Q: How does a small helical protein grip a patch of strands and loops where an exposed tryptophan and a few aliphatic side chains lie among arginines and other polar groups?

A: It has to cover the greasy parts while finding partners for polar groups that lose their water. Here the target is a DUF4115 domain-containing protein from Burkholderiaceae, and the binder is an 81-residue minibinder. All structures, and all verdicts on whether a swap helps binding, are computed rather than measured.

Q: These are the starting sequences.

Target: RAGVSAAAPAQPASVAVAAGQSMVELKVKQDSWFSVRDKSGKELFSGLVRGGEAKQVAGDGPFKVTIGNKAGLDTVAFDGKPVDPAKYSAARGNVARFTLP

Binder: SRAEAERVEREVLRAFDREMRAARSFPPKPKREYREMIGDHMELYTAMKQAGEPSADELALALRNFRQDARDFKRENGLPQ

Backbone model:
Amino acid sequence: RAGVSAAAPAQPASVAVAAGQSMVELKVKQDSWFSVRDKSGKELFSGLVRGGEAKQVAGDGPFKVTIGNKAGLDTVAFDGKPVDPAKYSAARGNVARFTLP
Amino acid sequence: SRAEAERVEREVLRAFDREMRAARSFPPKPKREYREMIGDHMELYTAMKQAGEPSADELALALRNFRQDARDFKRENGLPQ
């Protein structure tokens, strides 16, 4: 699986983004499972992100994101810009699904 | 361990099935919403399996999160636990 996380990842080099592609970053405060799919439904990533870490996923937007532990989510960023929490906080229950942008 | 993970996985699947059966007695609107909530957790479980063999800890977390959602839903909708 592609996914690069070192100690304190520098923003410019952690995940390569091809021209015309976008990136989503998930930062979590508790262990959280998530998946990211592109506009065609192809799974770009699914897996566990440990609390205190982040995961960056690049691909062709829009993305469909599923997060299995919303309460453990810290922040979501799209192309380096924080996503309005209303995008995912309005979901009932602890499983959140939303699109980005 | 693998044996522990398989045991917790069976508990997850039993929990989904139990709550699907319990929903049969709900009024139509909360029944639909509850089944959608269960479906969300089942899809998450499926994604975990497709990524590889989930650990006992990952499965236990999934089970705890599902049970909490189920309790919260029933409380918010005045339904029996």

What does D40N/E58R do to this first working design?

A: Predicted binding is much weaker. In helix 2, binder Asp40 lies against target Val95 and forms a salt bridge with Arg97; in helix 3, binder Glu58 touches target Leu48. The variant has no reliable docked structure. Losing two negative charges and adding a positive one may suit this arginine-bearing surface poorly, but the swaps cannot be judged separately.

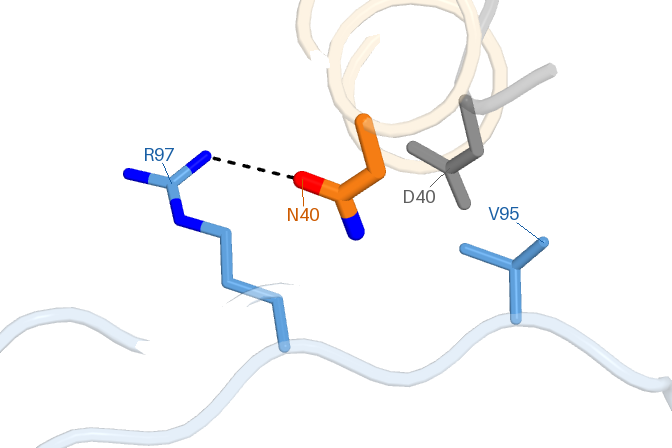
D40N near target Val95 and Arg97, with the old side chain gray, the new one orange and target residues blue. Only one of the repeated predictions is pictured each time, with dashes for its possible hydrogen bonds; the discussion ignores those that don't recur across predictions.

Q: What about D40W?

A: It is predicted to impair binding, and the binder's placement becomes uncertain. Tryptophan offers more surface for target Val95 but cannot form a salt bridge with Arg97, so lost charge or added bulk could be responsible.

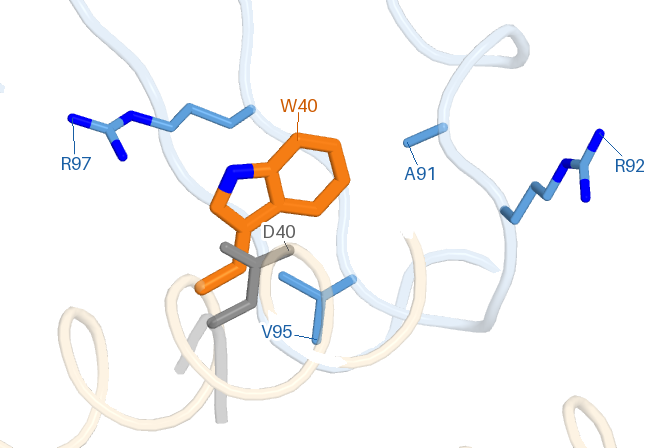
D40W with target Ala91, Arg92, Val95 and Arg97.

Q: And A51L, further along helix 2?

A: Predicted binding is far weaker. Binder Ala51 rests against target Trp33, and with leucine no dependable complex emerges. Leucine normally suits an aromatic neighbor, so the trouble may be a lack of room.

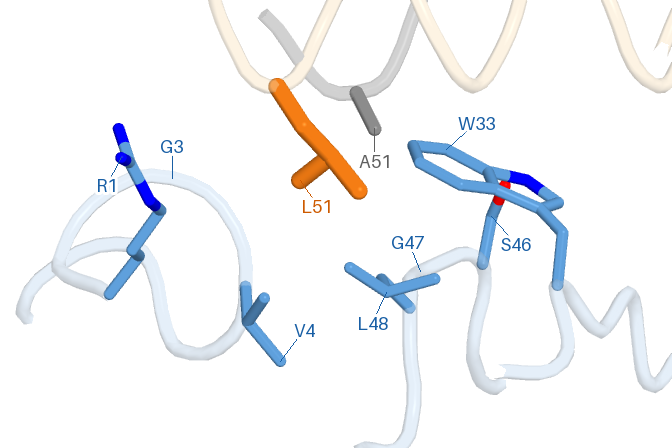
A51L with target residues including Trp33, Ser46 and Leu48.

Q: How does L44D fare?

A: It is predicted to impair binding severely. Binder Leu44, in helix 2, covers target Trp33 and Gly68. The variant's docking is unresolved, but aspartate would replace that nonpolar cover with a charge that is costly to bury.

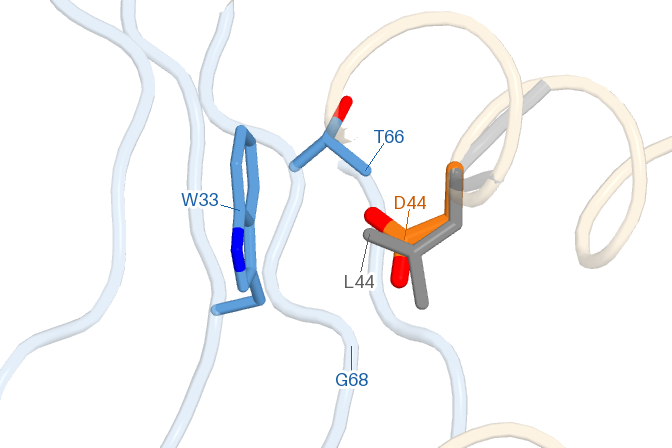
L44D laid onto the earlier design's pose, with target Trp33, Thr66 and Gly68.

Q: What happens with L44A/N77H?

A: Predicted binding is weaker, with no trustworthy arrangement of the chains. Alanine probably covers less of target Trp33 than leucine does. Binder Asn77, in helix 3, only grazes target Arg92, though its swap may also contribute.

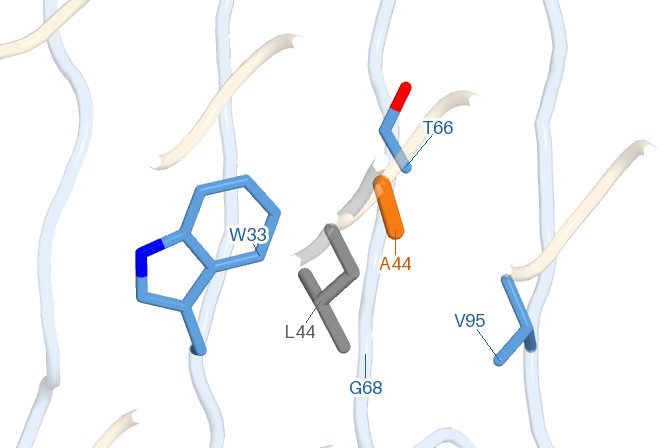
L44A with target Trp33, Thr66, Gly68 and Val95.

Q: And A51W/D69Y?

A: The pair is predicted to impair binding greatly and gives no settled pose. Tryptophan may crowd target Trp33. Tyrosine replaces binder Asp69, which reaches from helix 3 to the target's Gly93 and Asn94 and hydrogen-bonds to the latter's backbone. Either swap could be at fault.

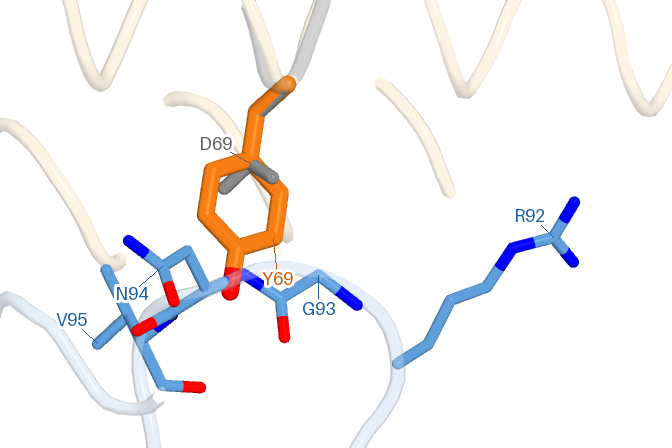
D69Y laid onto the earlier design's pose, with target Arg92, Gly93, Asn94 and Val95.

Q: What does M48Y do?

A: Predicted binding becomes much weaker. Binder Met48, in helix 2, also leans on target Trp33. The variant cannot be placed reliably, but flexible methionine plausibly molds around the indole in a way that a rigid ring cannot.

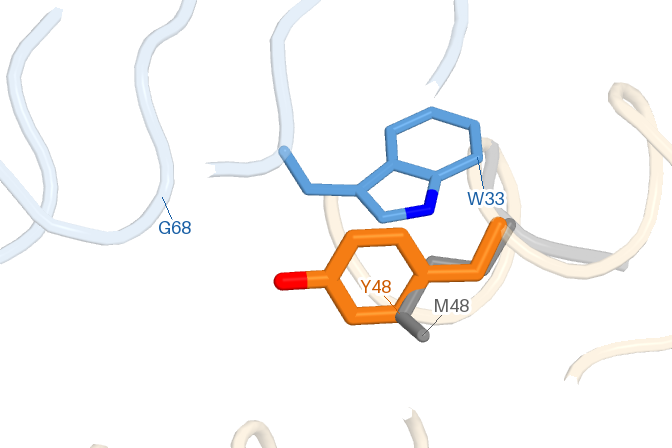
M48Y laid onto the earlier design's pose, with target Trp33 and Gly68.

Q: What about A51Q?

A: It is predicted to impair binding, again leaving the docking uncertain. Polar glutamine and greasy leucine both do worse than alanine beside target Trp33, which suggests that size is the shared problem.

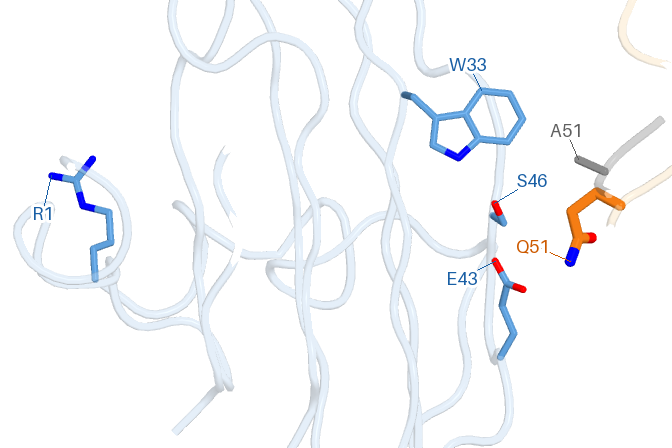
A51Q with target Arg1, Trp33, Glu43 and Ser46.

Q: How does H41Y/L61F turn out?

A: Predicted binding is much stronger, and this becomes the working design. In helix 2, binder Tyr41 keeps histidine's contact with target Val95. In helix 3, binder Leu61 touched target Asp31, whereas phenylalanine spreads across target Ser32, Trp33, Leu48, Gly68 and Asn69.

Elsewhere, binder Glu58 gains contact and a hydrogen bond with target Trp33, binder Ala51 meets target Glu43, and binder Asp69 loses its hold on the Gly93–Asn94 loop. The broad phenylalanine contact is an attractive explanation, but the gain belongs to the pair.

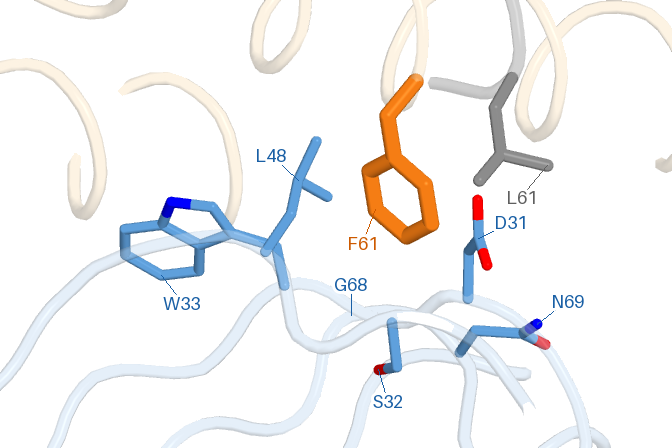
L61F with target Asp31, Ser32, Trp33, Leu48, Gly68 and Asn69.

Q: What does E58K do to that design?

A: It is predicted to impair binding sharply, and no convincing complex forms. Binder Glu58 lies against target Trp33 and Leu48 and probably accepts its hydrogen bond from the indole NH. Lysine cannot accept that bond, and it reverses the charge.

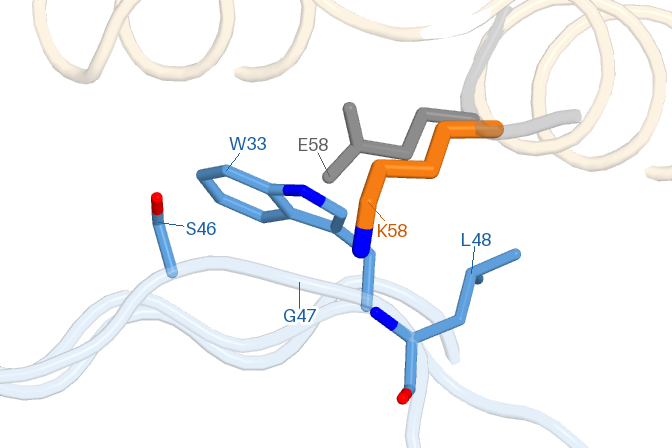
E58K laid onto the earlier design's pose, with target Trp33, Ser46, Gly47 and Leu48.

Q: And D57E, next door in helix 3?

A: Predicted binding is weaker. Binder Asp57 forms a salt bridge with target Arg50, while glutamate touches target Leu48 instead. The charge is unchanged, so the extra methylene seems to carry it out of position.

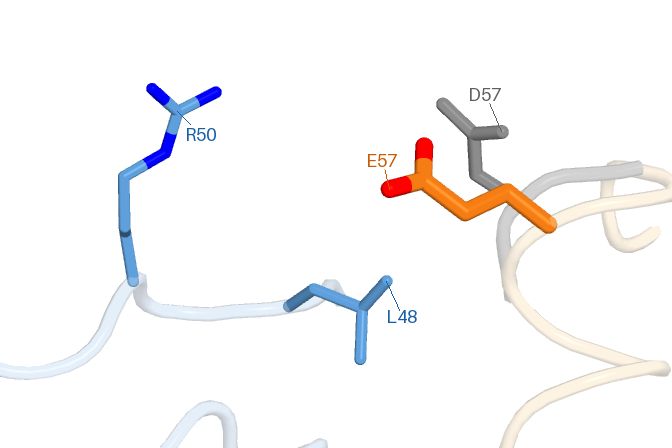
D57E with target Leu48 and Arg50.

Q: What comes of A47E, in helix 2?

A: It is predicted to improve binding and joins the working design. Binder Ala47 touched only target Trp33. Glutamate keeps that contact, hydrogen-bonds to target Thr66 and forms salt bridges with Arg37 and Arg97, although binder Leu44 loses a contact with target Val95. Its carbon stem can lie along the ring while its carboxylate finds polar partners, which probably explains the gain.

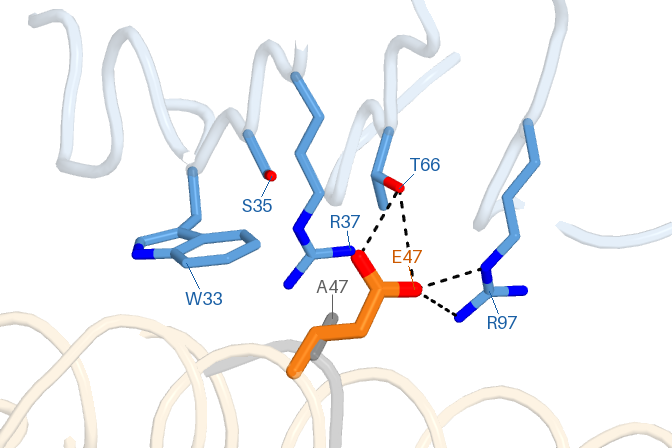
A47E with target Trp33, Ser35, Arg37, Thr66 and Arg97.

Q: And D69E?

A: Predicted binding is stronger, so this swap is carried forward too. Binder Asp69 now only brushes target Asn94, whereas glutamate settles against it and hydrogen-bonds to its backbone. The added length apparently closes the gap. Binder Asp40 also gains a backbone hydrogen bond with target Arg97.

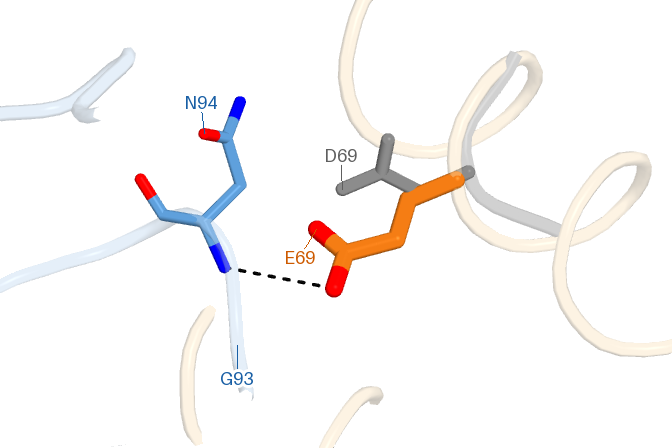
D69E with target Gly93 and Asn94.

Q: What about E43Q, in the binder's helix 2?

A: Predicted binding is essentially unchanged, and the working design keeps glutamate. Both side chains rest against target Arg97. The starting design's salt bridge here is already gone, so the charge appears dispensable.

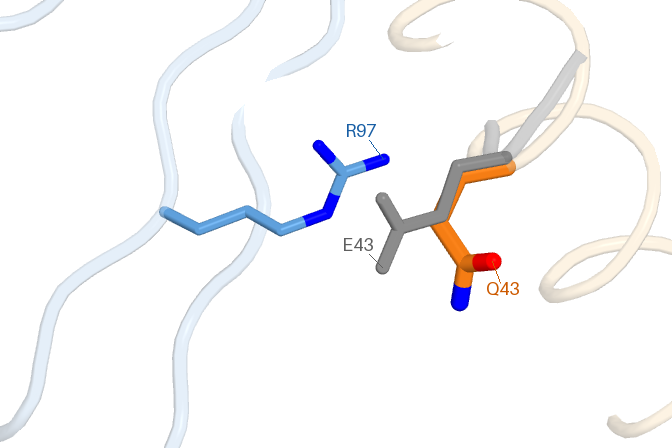
E43Q with target Arg97.

Q: How does E58D/E69D fare?

A: Predicted binding is far weaker. Binder Asp58 still touches target Trp33 but loses the hydrogen bond and the Leu48 contact. Binder Asp69 again falls short of the target's Asn94 backbone. Both acids appear to need their reach, though the effect of Asp58 alone is untested.

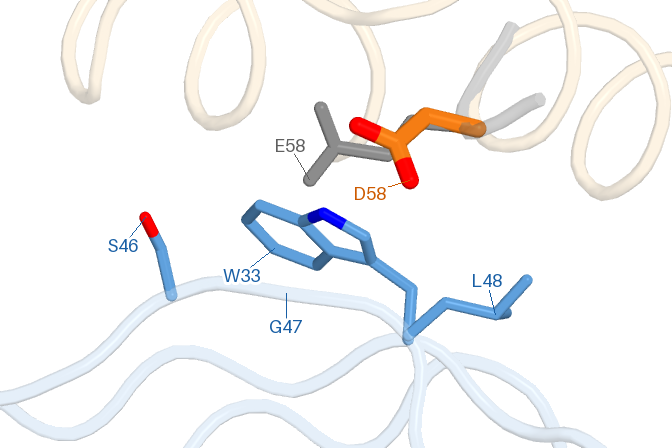
E58D with target Trp33, Ser46, Gly47 and Leu48.

Q: And Y41G?

A: It is predicted to impair binding. Glycine gives up tyrosine's contact with target Val95 and may loosen helix 2. Binder Asp40 and Glu43 also lose contacts around target Val95 and Arg97. New hydrogen bonds from binder Asn65 to target Gly68 and Asn94, and a contact between binder Phe61 and target Asp31, apparently do not compensate.

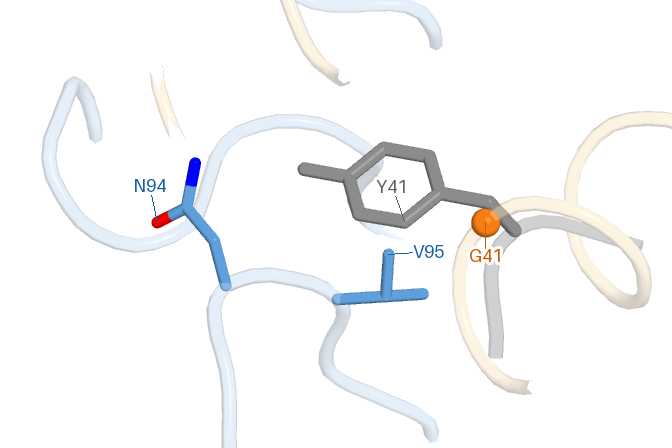
Y41G with target Asn94 and Val95.

Q: Which design comes out best overall?

A: The one carrying H41Y/A47E/L61F/D69E. Its predicted binding is much stronger than the starting design's, and its interface is modelled with confidence.

Final sequence: SRAEAERVEREVLRAFDREMRAARSFPPKPKREYREMIGDYMELYTEMKQAGEPSADELAFALRNFRQEARDFKRENGLPQ

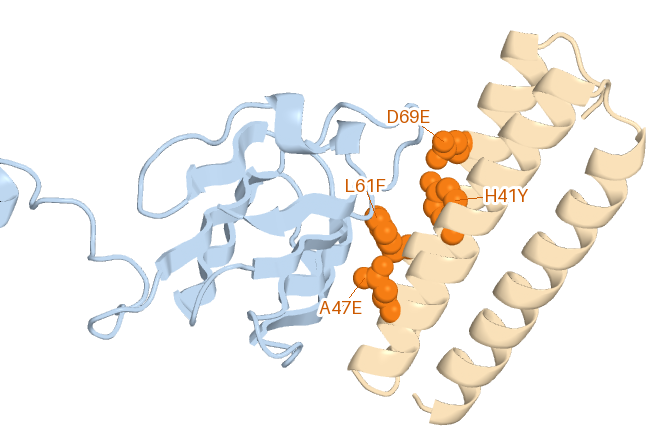
The whole final complex, with the target pale blue, the binder pale orange and side chains that differ from the start as orange spheres.

Q: What does this target want from a binder?

A: The predictions favor a close fit around target Trp33, using binder Leu44, flexible Met48 and aromatic Phe61, with a small residue at binder position 51. They also favor Tyr41 against target Val95, although its advantage over histidine is not separated from that of Phe61.

Around that core, they favor binder acids of the appropriate length: Glu47 for target Thr66 and Arg97, Glu58 for Trp33, Glu69 for the Asn94 backbone, and the shorter Asp57 for Arg50. Binder Asp40 is best kept, while position 43 tolerates glutamine. They disfavor bulk at binder position 51, tryptophan at 40, glycine at 41, a buried acid at 44, tyrosine at 48 and positive charge at 58.